Substitutions in a nanobody against an XRE-family transcriptional regulator

The target is a transcriptional regulator with an XRE-family HTH domain, from Sphaerotilaceae.

Target sequence: MTTRPQTPLKRGRPPGSTSFDPATAAAFGRVVRQARLEAGISQESLAYMAGVERSYFGRVERGQNQPTLYVILKVAAALGYEAGALVTLVEQAMVEDATSAE

Starting nanobody binder, numbered sequentially along the chain: EVQLVESGGGLVQPGGSLTLSCAASGFTVSTYVMAWYRQAPGKKRELVAGIMPNGITDYADSVKGRFTISRDNAKNSVYLQMNSLRAEDTAVYYCAARPRITVSDLVPKIYWGQGTLVTVSS

All structures and outcomes here are computed predictions, not assay measurements.

1. Up, down or flat: where does predicted binding go after Y59F+T102L in the binder? Result: Down. In the starting design, CDR2 residue Y59 has no consistent contact with the target, while T102 in CDR3 rests against target E82. The substitutions remove a hydroxyl at each position and add bulk at 102. The variant cannot be placed reliably on the target, and neither substitution can be blamed alone. The starting design remains the baseline.

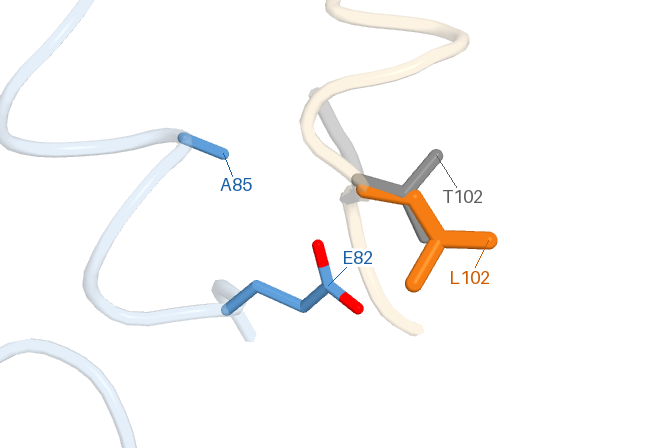
T102L is shown with target E82 and A85, with the old side chain in gray, the new one in orange and the target residues in blue. In every panel, a dashed line is a polar contact in that particular model; only those that persist from model to model count as bonds in the text.

2. Is M52Y expected to let the binder engage the target more strongly? Result: No, about as strongly. M52 in CDR2 lies against target A78. Tyrosine keeps that contact and also reaches target I41 and M49. The ring appears to fit this hydrophobic patch, but its wider reach brings no predicted gain, so M52 stays.

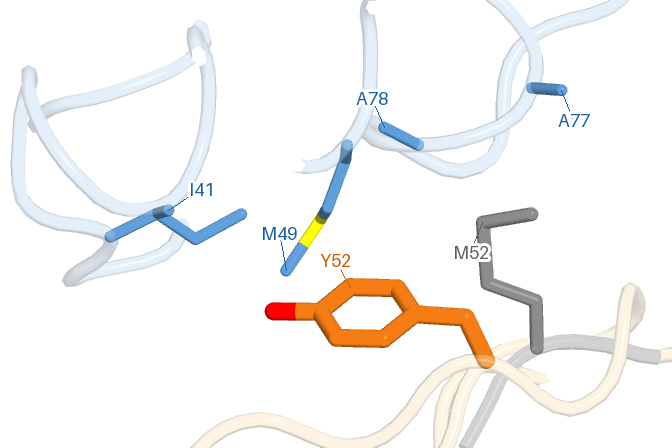
M52Y is shown with target I41, M49, A77 and A78.

3. What happens to modelled binding when R98M is introduced? Result: It decreases. R98 in CDR3 leans on target A39 and hydrogen-bonds to the backbone of target L79. Methionine is also long and flexible, but it has no charge and its side chain cannot donate a hydrogen bond. Losing the polar tip may be the cost, although the new complex is too uncertain to show this. R98 is kept.

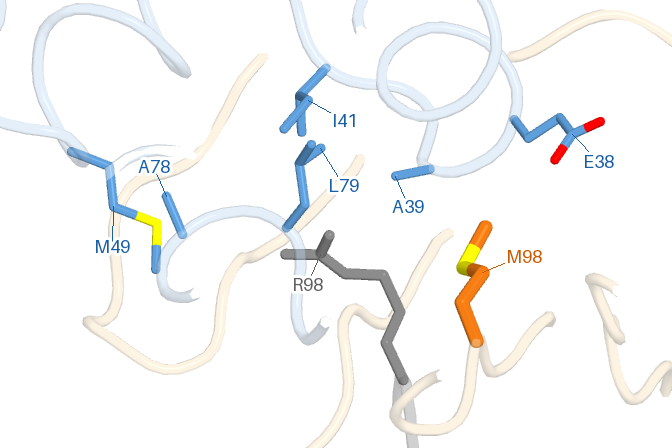
R98M is shown with target E38, A39, I41, M49, A78 and L79.

4. Compare the T31N variant with the baseline: which is predicted to bind more tightly? Result: Neither; they look equivalent. This CDR1 position makes no lasting contact with the target as either threonine or asparagine, which probably explains the tolerance. Elsewhere, binder L106 loses touch with target L89 at no evident cost. The substitution is not carried forward.

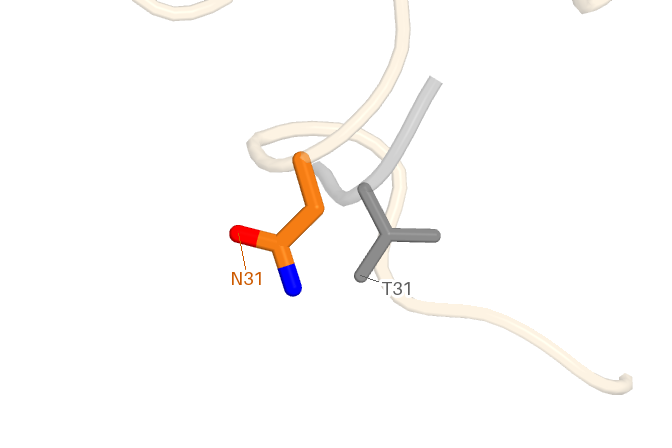
T31N is shown with no target residue close enough to be drawn.

5. Would R98I+I110V make predicted binding worse or better? Result: Worse. An isoleucine side chain cannot form the hydrogen bond from binder R98 to the backbone of target L79. Binder I110, also in CDR3, only grazes target A39 before being shortened. Step 3 makes the loss of arginine a plausible cause, but the substitutions come together and the variant has no dependable placement. The baseline stands.

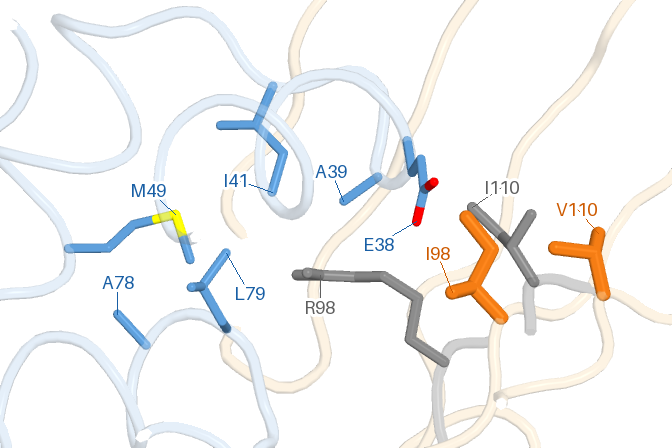
R98I+I110V is shown with target E38, A39, I41, M49, A78 and L79.

6. How does V103P rate as a change to computed binding? Result: Harmful, most likely. V103 in CDR3 hydrogen-bonds through its backbone to target E82 and sits against target G84 and A85. Proline has no backbone NH and restricts the shape of the loop, and either feature could disturb this arrangement. That is an inference, since the variant's position on the target is unresolved. V103 stays.

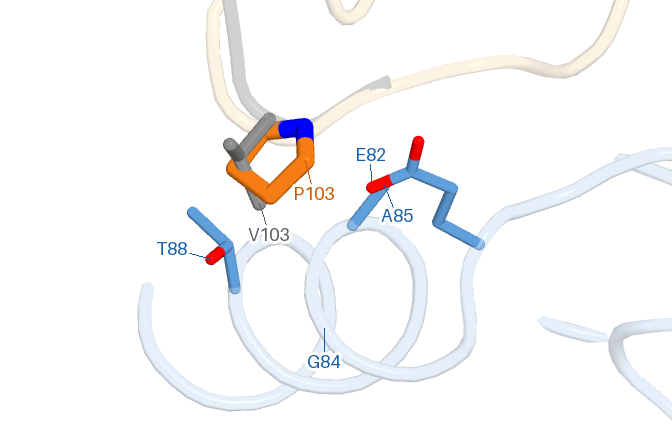
V103P is shown with target E82, G84, A85 and T88.

7. Is predicted binding up, down or flat after D58Y? Result: Up. D58 in CDR2 holds a carboxylate against target Y48 and M49, whereas tyrosine lies against target I41 and M49. An aromatic ring probably suits these nonpolar side chains better than a charge, which is costly to shield from water. D58Y joins the baseline.

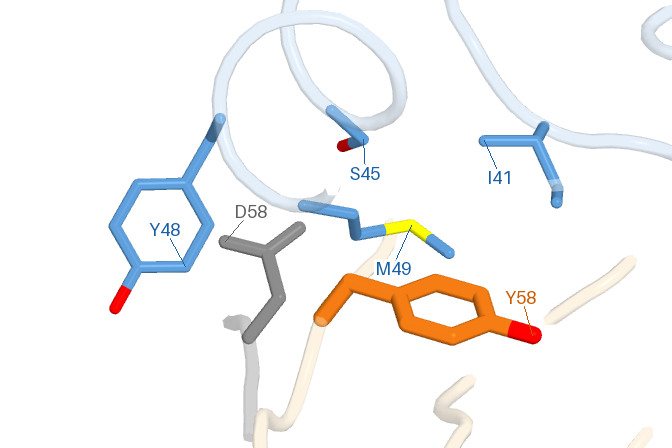
D58Y is shown with target I41, S45, Y48 and M49.

8. Will V103G let the binder engage the target more strongly in the prediction? Result: No, far less strongly. Glycine keeps the backbone hydrogen bond to target E82 but loses valine's contact with target G84 and A85. These small residues leave room on the helix for a compact hydrophobic side chain, and the hydrogen bond alone seems unable to make up for its absence. V103 is retained.

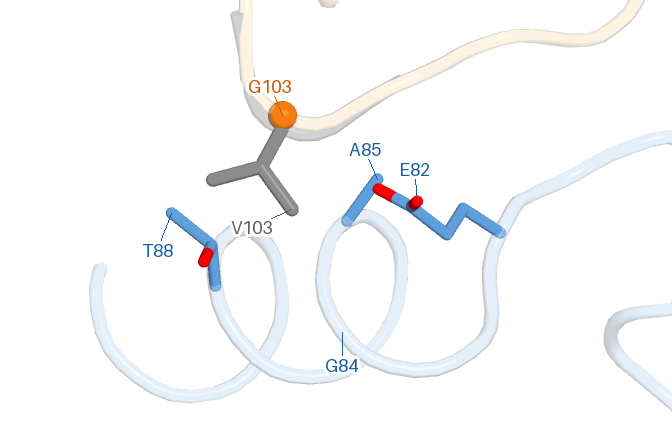
V103G is shown with target E82, G84, A85 and T88.

9. Suppose I101V is introduced: what happens to modelled binding? Result: It increases. With either residue, this CDR3 position pairs backbone to backbone with target G80 and E82 and rests on target Y81. The unchanged contacts do not explain the gain. Valine, still beta-branched but one carbon smaller, may simply fit more easily where the chains run close together. I101V is carried forward with D58Y.

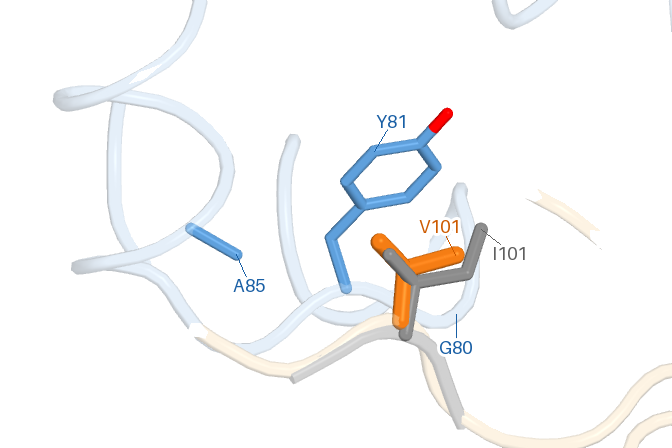
I101V is shown with target G80, Y81 and A85.

10. Which is predicted to bind more tightly, the V101W variant or the baseline? Result: The baseline, by a wide margin. Binder V101 sits against target Y81 while its backbone bonds to target G80 and E82. With tryptophan, no trustworthy arrangement of the complex emerges. The large indole probably crowds the backbone pairing, which would agree with the preference for valine over isoleucine. V101 stays.

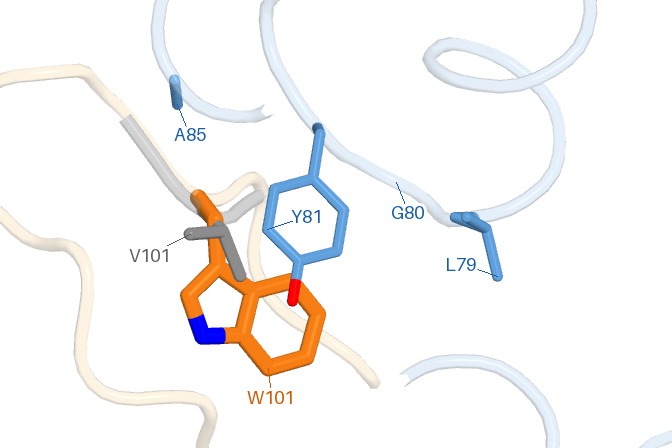
V101W is shown with target L79, G80, Y81 and A85.

11. Hypothetically, would P108M make computed binding worse or better? Result: Neither. P108 in CDR3 only brushes target E38 and Y81, while methionine stretches across target A35, E38, A39 and Y81. The added contact may be offset by the loss of proline's rigidity. The baseline keeps P108.

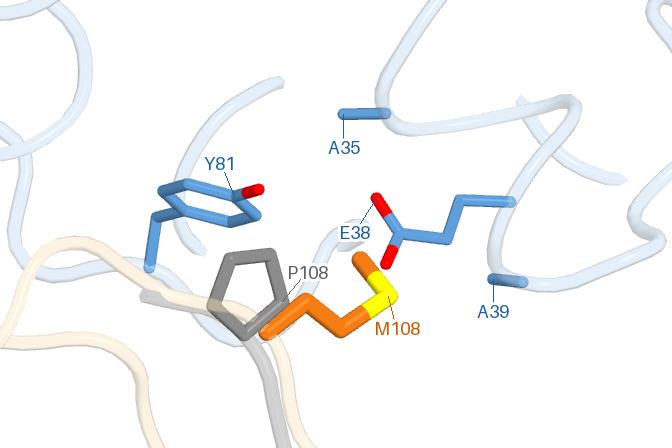
P108M is shown with target A35, E38, A39 and Y81.

12. How does R100S rate for predicted binding? Result: Harmful, most likely. The long side chain of R100 in CDR3 lies along target Y81 and E82, whereas serine makes only glancing contact with target G80, Y81 and E82. Lost packing is the likely reason. Removing a positive charge near target E82 may add to it, though the baseline shows no salt bridge there. R100 is kept.

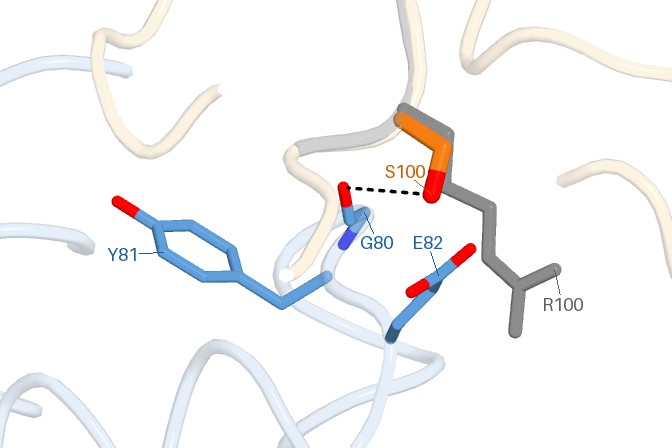
R100S is shown with target G80, Y81 and E82.

13. Up, down or flat: how does modelled binding respond to P108Y? Result: Down. Where proline lightly touches target E38 and Y81, tyrosine presses on E38 and hydrogen-bonds to its backbone. These new contacts do not account for the decline. Since flexible methionine is tolerated here, a bulky, rigid ring may be harder for the loop to accommodate. The baseline is unchanged.

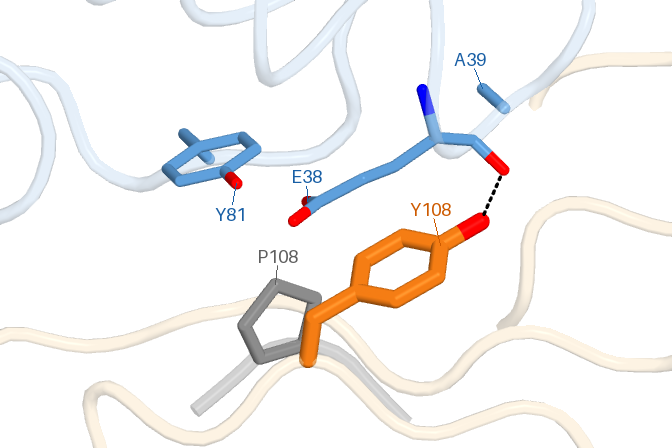
P108Y is shown with target E38, A39 and Y81.

14. Is Y58K expected to make the binder engage the target more strongly? Result: No, much less strongly. Lysine touches target M49, as tyrosine does in the baseline, but it replaces a broad ring with a thin, charged chain. Binder D61 also ceases to sit near the like charge of target E44, which does not rescue the variant. With both aspartate and lysine ranking below tyrosine, position 58 seems to favor an uncharged aromatic surface. Y58 stays.

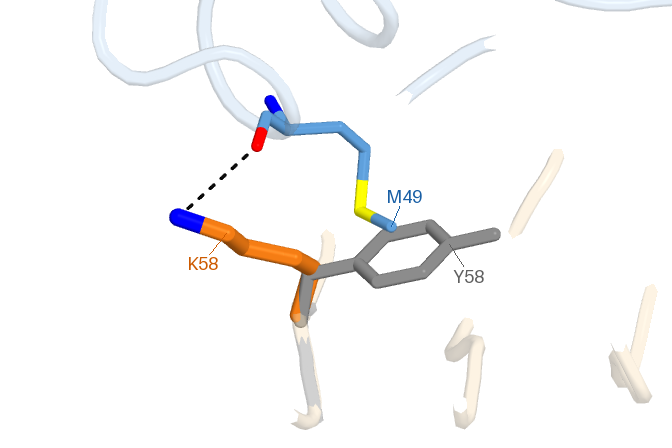
Y58K is shown with target M49, with the old binder laid onto the new pose.

15. What happens to predicted binding if R98I is introduced by itself? Result: It decreases. Arginine reaches target A39 and the backbone of target L79, while the shorter isoleucine keeps no regular contact with the target. This substitution is therefore unfavorable even without the I110V that accompanies it in step 5. Together with R98M, it suggests that a hydrophobic side chain cannot replace arginine's reach and polar tip. R98 remains.

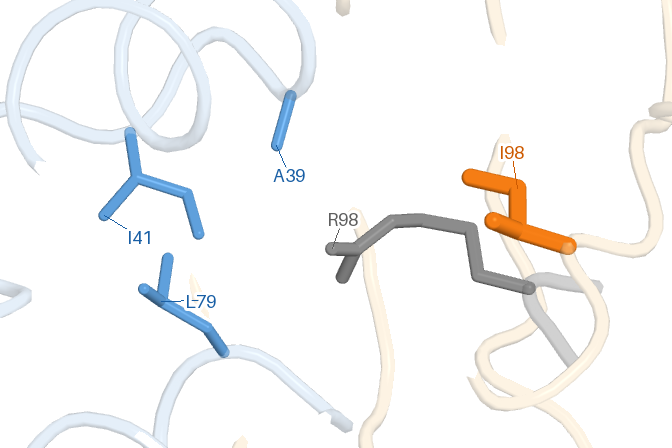
R98I is shown with target A39, I41 and L79.

16. Compare the L106V variant with the baseline: which has the tighter computed binding? Result: The baseline. L106 in CDR3 lies against target A85 and L89 on a helix. Valine touches both and target T88 as well, so the contacts offer no clear explanation. The longer leucine may fill the space against the helix more snugly, and it is retained.

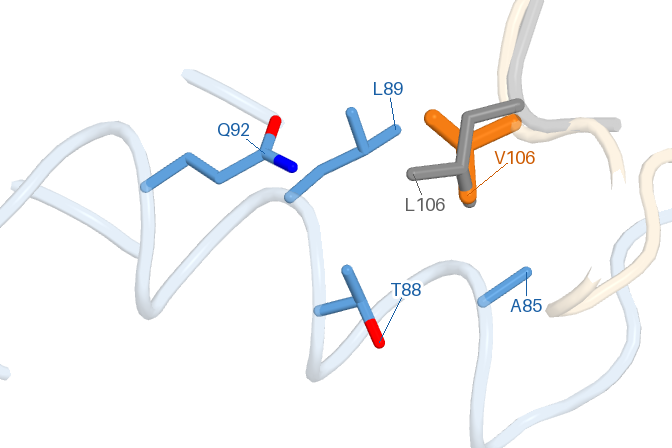
L106V is shown with target A85, T88, L89 and Q92.

17. Would Y58D+V101P leave predicted binding worse or better? Result: Far worse. The binder shifts on the target. Its residue 58 leaves target M49 for I41 and hydrogen-bonds to the backbone and side chain of target S42. Binder P101 still meets target Y81 and pairs with E82, but the backbone bond to target G80 is gone, consistent with proline's missing NH. Binder V33 now touches target A39, binder M52 trades target A78 for I41 and L79, binder Y37 loses its hydrogen bond to the backbone of target A39, and binder D61 moves away from target E44. Either substitution could contribute to the drop, and neither is kept.

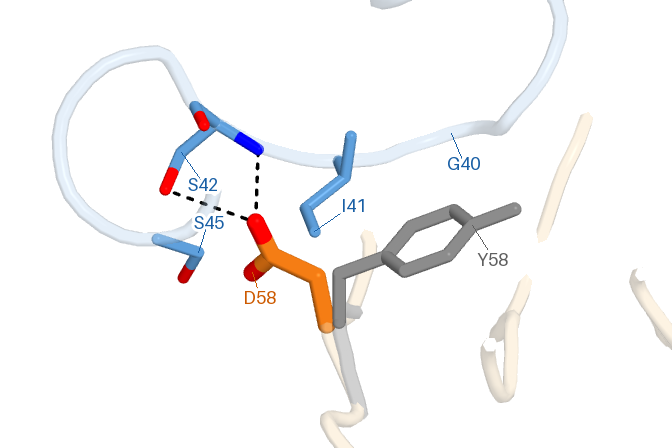
Y58D is shown with target G40, I41, S42 and S45, with the old binder laid onto the new pose.

18. How does M52I+I110N rate as a change to modelled binding? Result: Beneficial, most likely. Binder M52 rests on target M49 and A78, whereas isoleucine only skims target M49, A77 and A78. Binder position 110 has marginal contact with target E38 both before and after. Elsewhere, binder R98 exchanges its hydrogen bond to the backbone of target L79 for a salt bridge with target E38. The benefit may thus be indirect, and it cannot be assigned to either substitution alone. Both enter the baseline.

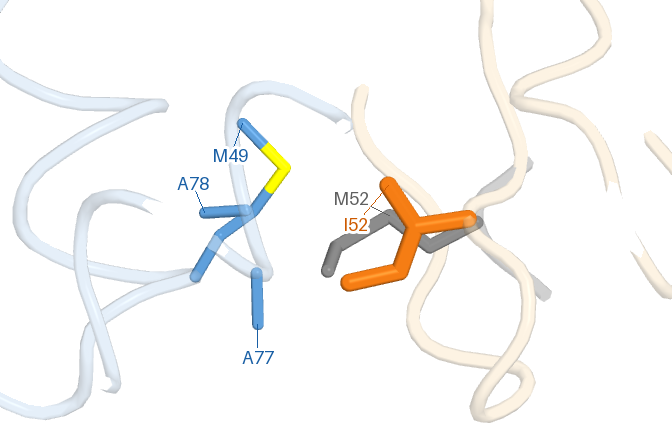
M52I is shown with target M49, A77 and A78.

19. On this baseline, is predicted binding up, down or flat after P108M? Result: Flat. Proline sits against target E38, and methionine again spreads over target A35, E38, A39 and Y81. Binder R98 regains its bond to the backbone of target L79 but loses the salt bridge with target E38 and its contact with target A39. These gains and losses may cancel, and P108 stays.

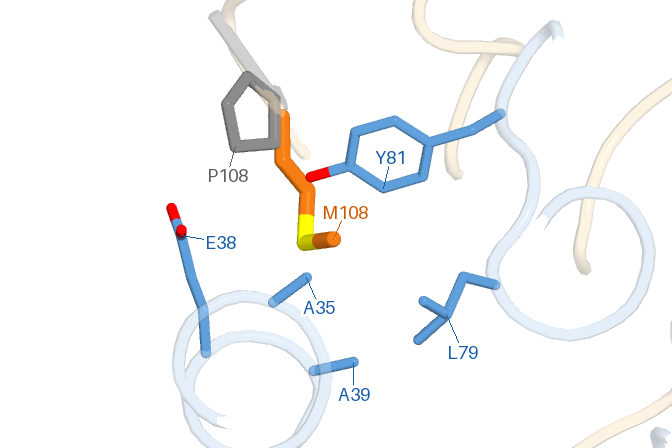
P108M is shown with target A35, E38, A39, L79 and Y81.

The best design of the series carries M52I+D58Y+I101V+I110N. It ranks far above the start in predicted binding, and its interface is modelled with confidence.

Final sequence: EVQLVESGGGLVQPGGSLTLSCAASGFTVSTYVMAWYRQAPGKKRELVAGIIPNGITYYADSVKGRFTISRDNAKNSVYLQMNSLRAEDTAVYYCAARPRVTVSDLVPKNYWGQGTLVTVSS

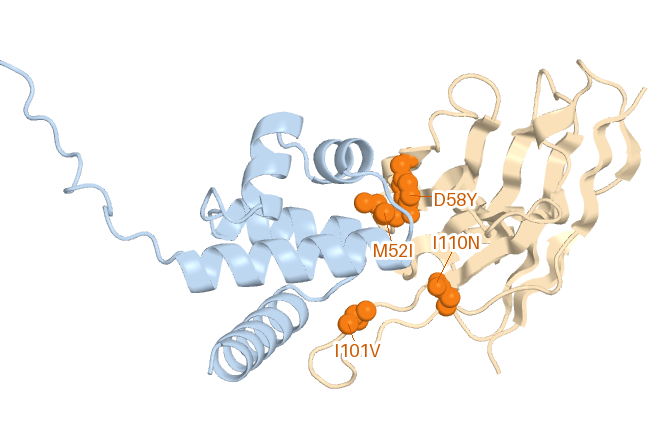
The whole final complex is shown with the target in pale blue, the binder in pale orange and the side chains that differ from the start as orange spheres.

Against this target, the predictions favor a CDR3 that pairs its backbone with the target loop from G80 to E82 and covers the adjoining helix. Binder position 101 does best with a small, branched valine against target Y81. Valine at 103 covers target G84 and A85, and leucine at 106 meets target A85, T88 and L89. Arginine is preferred at binder position 98, near target E38 and A39, and at 100, along target Y81 and E82.

In CDR2, they favor an aromatic residue at 58 against target I41 and M49. Binder I52 and N110 are supported only as a pair. Binder Y37, L47 and I56 also contact the target, at A39, at G40 and I41, and at M49 respectively, but their preferences are untested.

The predictions argue against a charge at binder position 58, hydrophobic replacements at 98, large rings at 101 or 108, shorter side chains at 100 or 106, and glycine or proline at 103. Extra contact alone, as with M52Y or P108M, is not enough to improve predicted binding.